Editing a nanobody against a rhodanese domain-containing protein

The target was a rhodanese domain-containing protein from Bacilli, or possibly one domain of it: MTLKVISPKALDEKLQNNDPIFLLDVRAEEKYNDYHITDPNIKNQNIPKNIIFDLEENGEEGLQSLPKSSEIVITCTTGNSARKCAEILSKKDYHVTLLDGGITAWKEYIDTKPKHKDR

The starting nanobody, numbered sequentially along its chain: QVQLQESGGGLVQPGGSLRLSCAASGFTFSYYSMNWVRQAPGEGREWVSSITGGSGFTYYADSVKGRFTIARDNVKNTLYLLMDSLKSDDTAVYYCARSEELEVGSLEGFDSWGQGTQVTVSS

Predicted starting complex, target first:
Amino acid sequence: MTLKVISPKALDEKLQNNDPIFLLDVRAEEKYNDYHITDPNIKNQNIPKNIIFDLEENGEEGLQSLPKSSEIVITCTTGNSARKCAEILSKKDYHVTLLDGGITAWKEYIDTKPKHKDR
Amino acid sequence: QVQLQESGGGLVQPGGSLRLSCAASGFTFSYYSMNWVRQAPGEGREWVSSITGGSGFTYYADSVKGRFTIARDNVKNTLYLLMDSLKSDDTAVYYCARSEELEVGSLEGFDSWGQGTQVTVSS
Repeated sequence: MTLKVISPKALDEKLQNNDPIFLLDVRAEEKYNDYHITDPNIKNQNIPKNIIFDLEENGEEGLQSLPKSSEIVITCTTGNSARKCAEILSKKDYHVTLLDGGITAWKEYIDTKPKHKDR
Repeated sequence: QVQLQESGGGLVQPGGSLRLSCAASGFTFSYYSMNWVRQAPGEGREWVSSITGGSGFTYYADSVKGRFTIARDNVKNTLYLLMDSLKSDDTAVYYCARSEELEVGSLEGFDSWGQGTQVTVSS
């Protein structure tokens, strides 16, 4: 099973190129509602990690909004939980790519890049 | 211009250890995943190990897991590969490579490569 990983820089470049991105955030709903990555080219979904961890017991209930045929960029606070979720989803034939360093790395990149778009 | 320069290769007996280094310049090192790839005589290139830029997550080929350790120093812009318990099958030219997008276990997405350093393990 091959894990794909992209950097915040690579994600930003895709957004600057107007590439449509499906972004899955696996943090708790409260953290998602407080802050999450947004862009006109991002379709967001929040599915807390426990739903994905329990997939074998619960089936794919709760995953109906996830595309099977297109890439899902997956994130959490620092990337560790998202990595585990990505492994599970890849075994279910989803096309997943991990955002390296999660929300934390994204914020750091956006705050320090020399030329950025409005957020 | 991106530059990657490996060093630390050499001749070592089976069971020995080496530390490879890769000096990076011309780019913001911490933004990129860094990779080690090797090529044995007469063979294709084989992915060895990767380390992500932000999180520092590490990944290893099954053939080296438990024996090799990848590390990076983002202050010195240097990538390392610590190789222990070396075997004759580890004989290869070892390359440092940069990636912005990483497919673990694959050579896809490596956009810059070093010149390589020779590691020879022989009794």

Every structure and binding outcome described here was predicted by computation rather than measured.

1. The first edit was G53Y in the binder's CDR2, where the glycine backbone hydrogen-bonded to target D100. Think of G53Y as a downgrade to predicted binding. The variant could not be placed reliably on the target, perhaps because this turn had little room for a ring or needed glycine's flexibility. The starting design remained the reference, the best design so far.

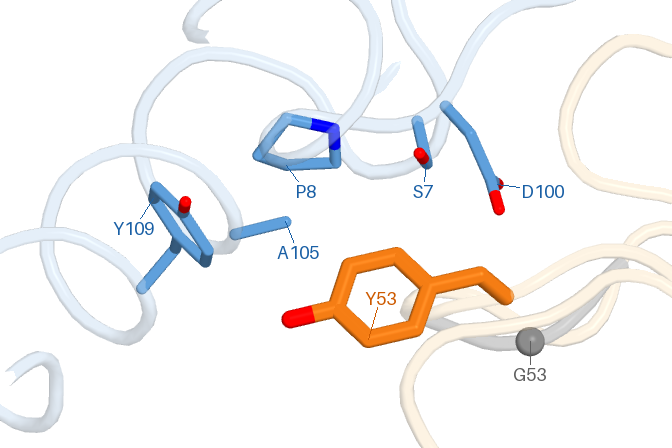
G53Y with the old side chain in gray, the new one in orange, and target S7, P8, D100, A105 and Y109 in blue. These views use one predicted model apiece and draw its polar contacts as dashes; the text goes by what most predictions agree on, which may be fewer bonds.

2. T52K replaced a CDR2 threonine that hydrogen-bonded to target D100 and rested against it. Once this edit was made, the modelled interaction was undermined, and the reference stood. No dependable binding geometry emerged. Lysine beside an aspartate looks attractive on paper, but its long, charged side chain may have been hard to bury here.

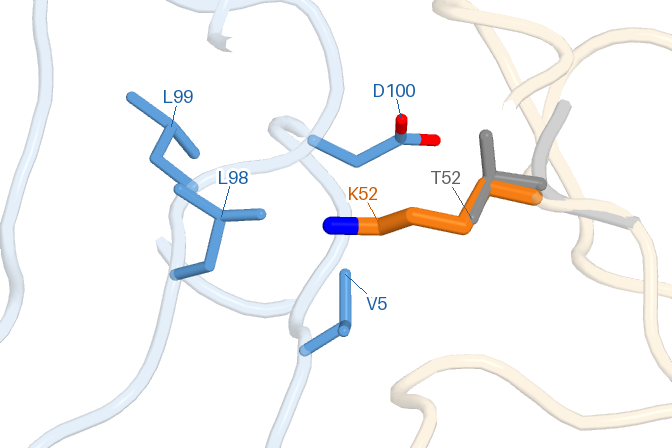
T52K laid onto the earlier design's pose, with target V5, L98, L99 and D100.

3. L102I changed a CDR3 leucine that lay against target V5 and shared a main-chain hydrogen bond with it. With isoleucine there, the binder was predicted to bind less readily, so leucine stayed. The variant's placement was uncertain. Since the two residues are similarly hydrophobic, shape was the likelier problem: isoleucine branches right beside the backbone and may have fitted poorly against the target strand.

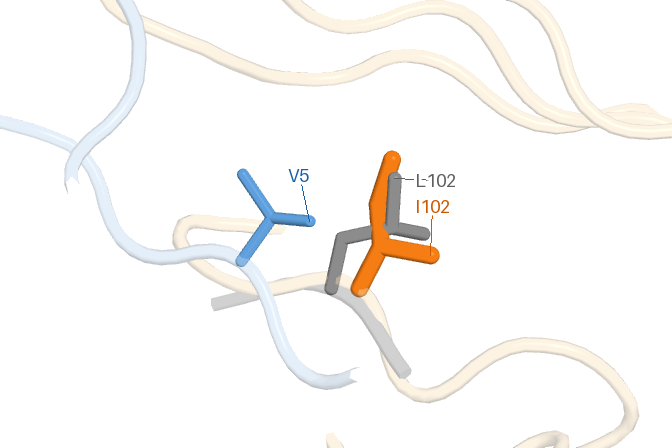
L102I beside target V5.

4. T52F returned to the threonine that touched and hydrogen-bonded to target D100. The edit greatly boosted predicted affinity, and this variant became the reference. The ring gave up the hydrogen bond but lay against both target V5 and D100. Binder Y31 gained a hydrogen bond to the backbone of target T112, and the backbone of binder E100 gained one to target S7. Meanwhile, binder S55 lost its bonds to the backbones of target T78 and G101, and binder F57 lost contact with target L98. Covering the hydrophobic valine probably helped outweigh those losses.

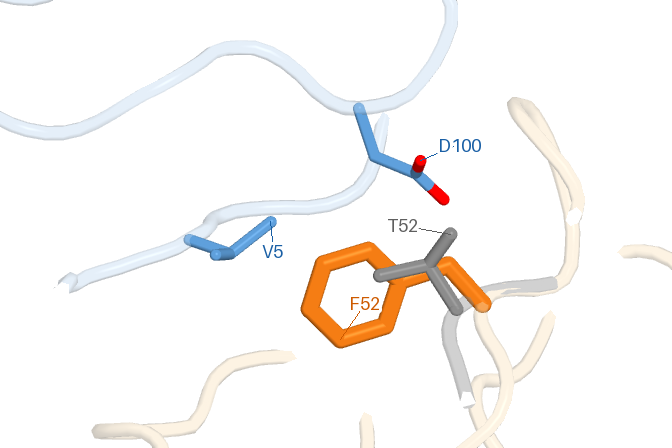
T52F beside target V5 and D100.

5. S106D altered a CDR3 serine that had no lasting contact with the target. It amounted to a major downgrade to computed binding and was dropped. The complex had no trustworthy arrangement, and the contacts did not explain why. An effect of the added charge on the loop's shape was one possibility.

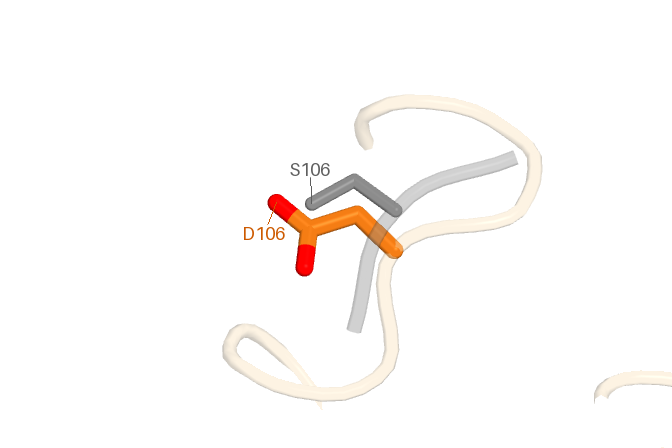
S106D, with no target residue near enough to be drawn.

6. G53E replaced the CDR2 glycine, which in the reference only grazed target D100. With glutamate in place, the predicted interaction was severely undermined, and glycine was kept. No clear binding mode was found. Repulsion from the target aspartate may have contributed, but uncharged tyrosine had also done poorly here, which suggested a need for glycine's small size or backbone freedom.

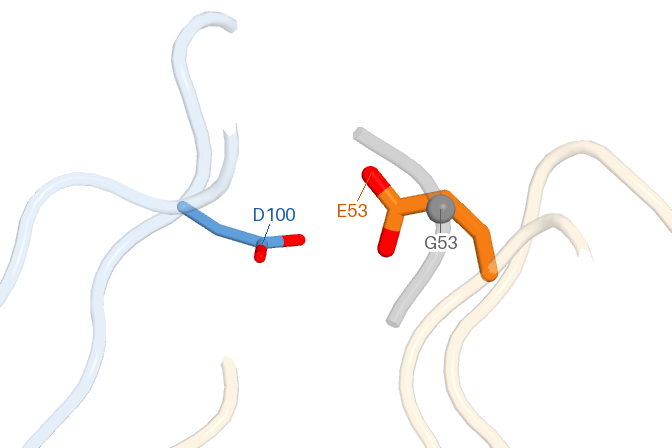
G53E beside target D100.

7. E101F and E103Y were made together in CDR3. Binder E101 had touched target I6 and A10 and formed a salt bridge with K14, while binder E103 had touched target T2 and K4 and hydrogen-bonded to T2. The variant was expected to bind far less readily and was discarded. Its position on the target was unresolved. Removing two acids near target lysines plausibly cost electrostatic attraction, though neither edit could be blamed alone.

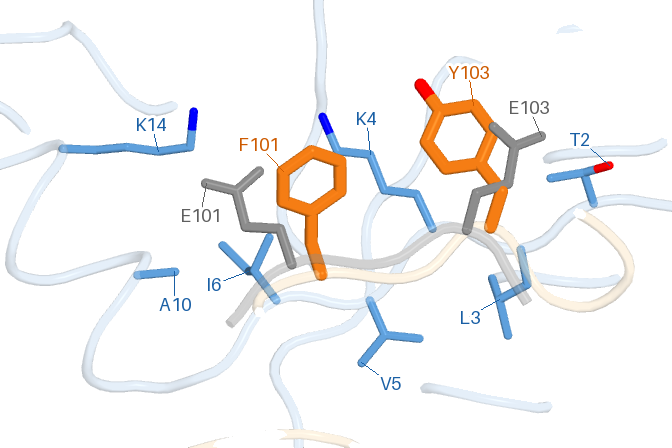
E101F and E103Y with target T2, L3, K4, V5, I6, A10 and K14.

8. S55Y was paired with E100D. Binder S55 had hydrogen-bonded to target D100 through both backbone and side chain. Binder E100, in CDR3, had made backbone hydrogen bonds to target S7, contacts with K9 and A10, and a salt bridge with K9, while sitting near the like-charged target E13. The pair badly compromised predicted affinity, leaving the reference unchanged. No convincing complex was obtained. Tyrosine may have crowded the serine's site, or the shorter aspartate may have reached the lysine less well.

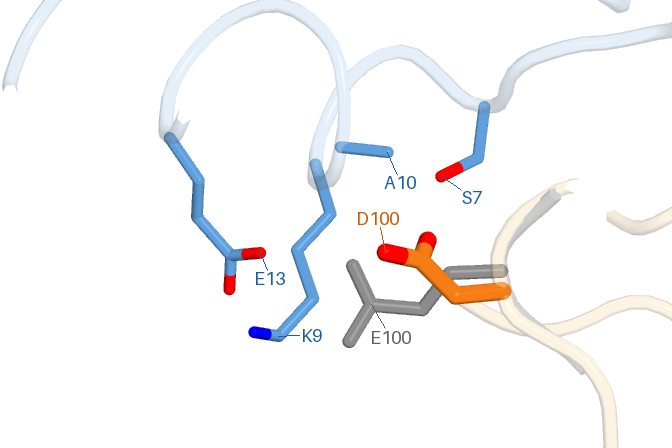
E100D laid onto the earlier design's pose, with target S7, K9, A10 and E13.

9. E100V and L102E moved an acid along CDR3, replacing the glutamate that paired with target K9 and the leucine whose backbone bonded to target V5. Think of this pair as a steep downgrade to modelled binding; neither edit was kept. The new contacts could not be read with confidence. Losing the salt bridge and setting a charge beside a hydrophobic valine were both plausible costs, which this variant could not separate.

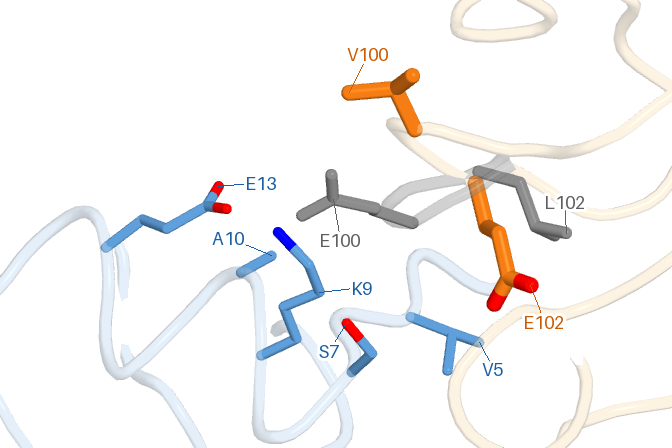
E100V and L102E laid onto the earlier design's pose, with target V5, S7, K9, A10 and E13.

10. L102F and E103Q changed the leucine that shared a backbone bond with target V5 and the glutamate that contacted target T2 and K4. Once these edits were made, the predicted interaction was strengthened, and both entered the reference. Binder F102 kept the backbone bond and added packing against target V5, while binder Q103 touched only target T2, without the former hydrogen bond. Binder Y32 gained a hydrogen bond to target K9; binder E101 lost contact with target A10 and came near the like-charged target E71. Better coverage of the valine was a reasonable explanation, but neither edit was tested alone.

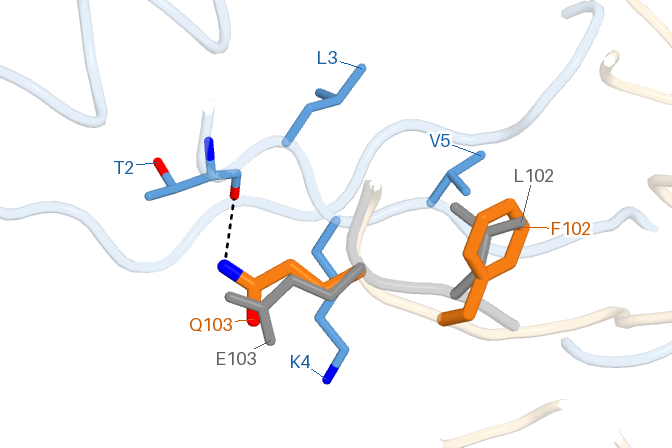
L102F and E103Q with target T2, L3, K4 and V5.

11. F52G and F102A removed two binder rings, the first resting on target L3, V5 and D100 and the second on target V5. The binder was now predicted to bind much less readily, so both phenylalanines stayed. The variant had no well-defined placement. Stripping hydrophobic cover from around the valine probably hurt, although the share of each edit was unknown and glycine could also have loosened CDR2.

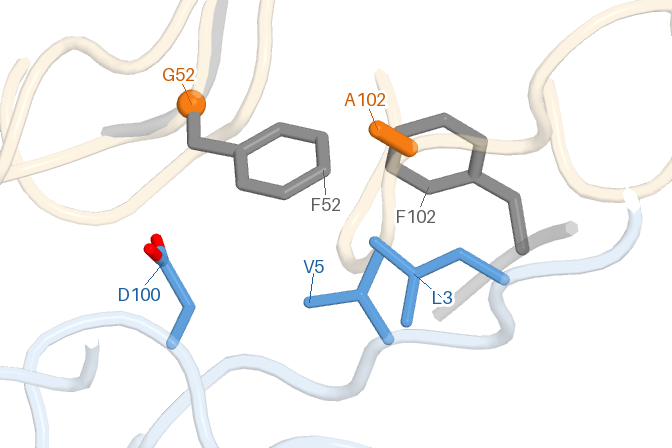
F52G and F102A laid onto the earlier design's pose, with target L3, V5 and D100.

12. E100W replaced the binder glutamate that bonded to target S7, formed a salt bridge with K9, touched A10 and lay near E13. The edit sharply compromised computed affinity and was not carried forward. Tryptophan kept the main-chain bond with target S7 and leaned on A10 and E13, but the salt bridge was gone. So were the hydrogen bonds from binder Y31 to target T112 and binder Y32 to target K9, along with binder Y59's contact with target L3. Pairing with the lysine apparently mattered more than relieving repulsion from target E13, consistent with both earlier variants that lacked this glutamate.

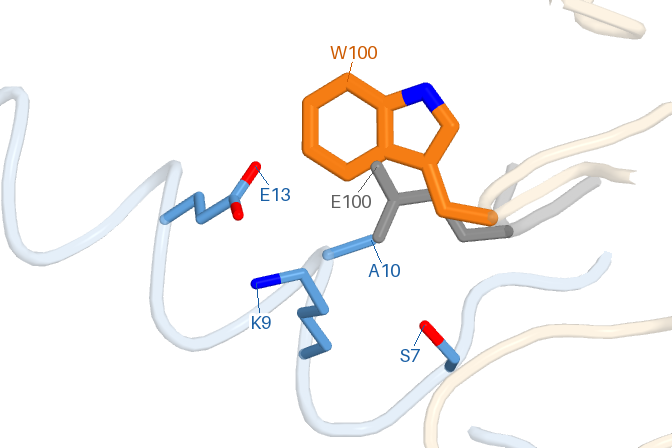
E100W with target S7, K9, A10 and E13.

13. S55D put an acid in place of the CDR2 serine whose backbone and hydroxyl bonded to target D100. This was a large downgrade to predicted binding, and serine was retained. The aspartate instead touched target N80 and formed a salt bridge with R83. Binder Y31 traded its contacts with target K9 and T112 for E108, binder Y32 lost its bond to target K9 and touched S7, and the backbone of binder S33 bonded to target D100. Repulsion between the two aspartates probably shifted the binder, at a cost the new salt bridge did not repay.

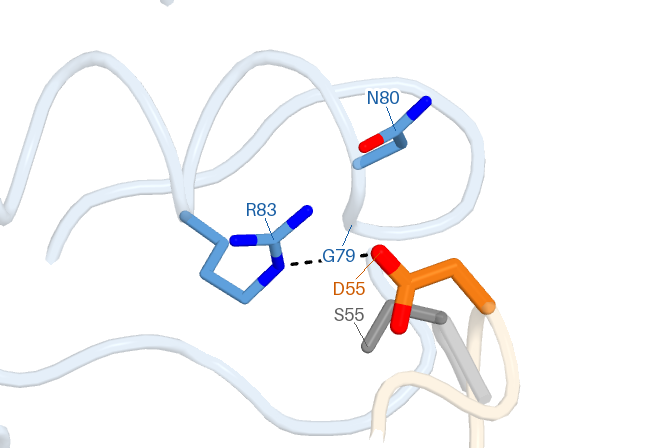
S55D with the old binder laid onto the new pose, showing target G79, N80 and R83.

14. G54H added a side chain to a CDR2 glycine whose backbone hydrogen-bonded to target D100. With histidine in place, the modelled interaction was strengthened, and the variant became the reference. Binder H54 preserved that bond and settled against target P8, D100 and A105. Binder Y59 gained a hydrogen bond to target R83, while binder Y31 lost its bond to the backbone of target T112. The ring seemed to cover unused surface without disturbing the loop's hold on the aspartate.

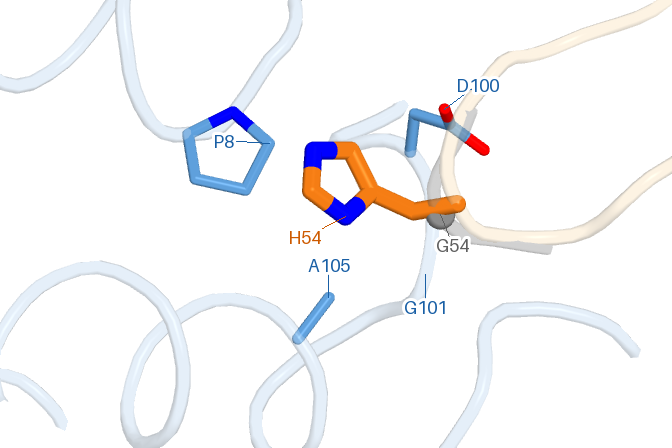
G54H with target P8, D100, G101 and A105.

15. F52T restored the original threonine in place of the ring that contacted target L3, V5 and D100. The binder was then expected to bind less readily, so the reference kept phenylalanine. Threonine recovered its hydrogen bond to target D100, binder S55 regained its bonds to target T78 and G101, and binder Q103 touched target K4. However, binder Y32 and Y59 lost their hydrogen bonds to target K9 and R83 respectively, and binder E101 lost a salt bridge with target K4. The reversal supported the inference that hydrophobic packing here was worth more than the local polar network.

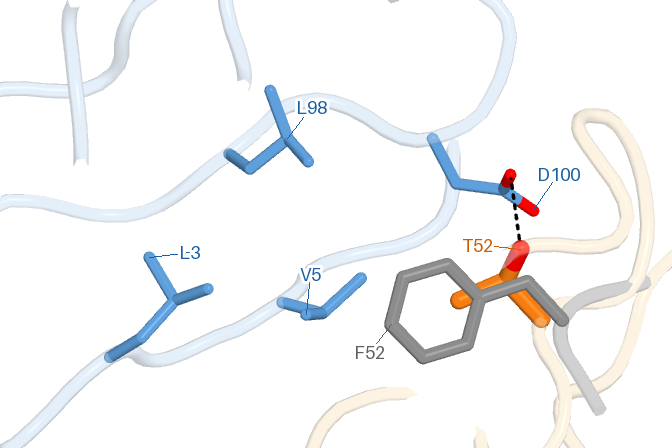
F52T with target L3, V5, L98 and D100.

16. Y32W and S55R changed the CDR1 tyrosine that touched and hydrogen-bonded to target K9, and the CDR2 serine that bonded to target D100. Together they heavily compromised predicted affinity and were rejected. No reliable bound structure emerged. Tryptophan lacks tyrosine's hydroxyl, and arginine may have been too large despite its complementary charge. The effects could not be separated, though every variant that replaced binder S55 had fared much worse.

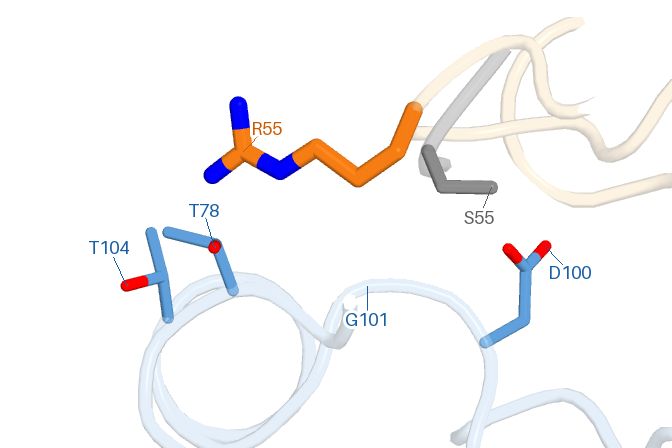
S55R with target T78, D100, G101 and T104.

The best design overall was variant 14, which carried T52F, G54H, L102F and E103Q. It had a confidently modelled interface and was predicted to bind far better than the starting nanobody.

Its sequence: QVQLQESGGGLVQPGGSLRLSCAASGFTFSYYSMNWVRQAPGEGREWVSSIFGHSGFTYYADSVKGRFTIARDNVKNTLYLLMDSLKSDDTAVYYCARSEEFQVGSLEGFDSWGQGTQVTVSS

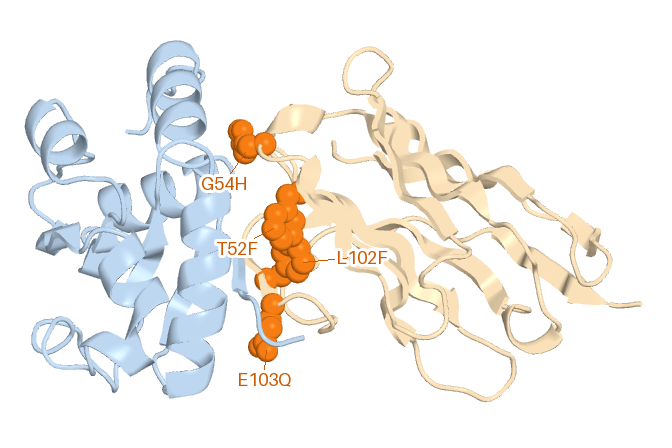
The whole final complex, with the target in pale blue, the binder in pale orange and the side chains that differ from the start as orange spheres.

The predictions favored a binder that covered the hydrophobic patch at target L3 and V5. Phenylalanine at binder position 52 had the clearest support, while phenylalanine at 102 was favored together with glutamine at 103. The backbones of binder F102 and V104 paired with target V5 and L3. Around target D100, the preferred CDR2 had glycine at 53, a histidine ring at 54 and a small hydrogen-bonding serine at 55. Binder glutamates at 100 and 101 met target K9, K4 and K14, with the evidence firmer for position 100. Aromatics completed the interface: binder Y31 and Y32 near target K9, and binder F57 and Y59 near target R83.

The predictions disfavored lysine at binder position 52, large side chains at 53, aspartate at 55 or 106, tryptophan at 100 and isoleucine at 102. Paired edits also cautioned, less directly, against bulk at 55, a tiny or acidic residue at 102, and aromatics at 101 and 103. Overall, they favored added rings where these covered nearby target surface while leaving the salt bridges and backbone pairing intact.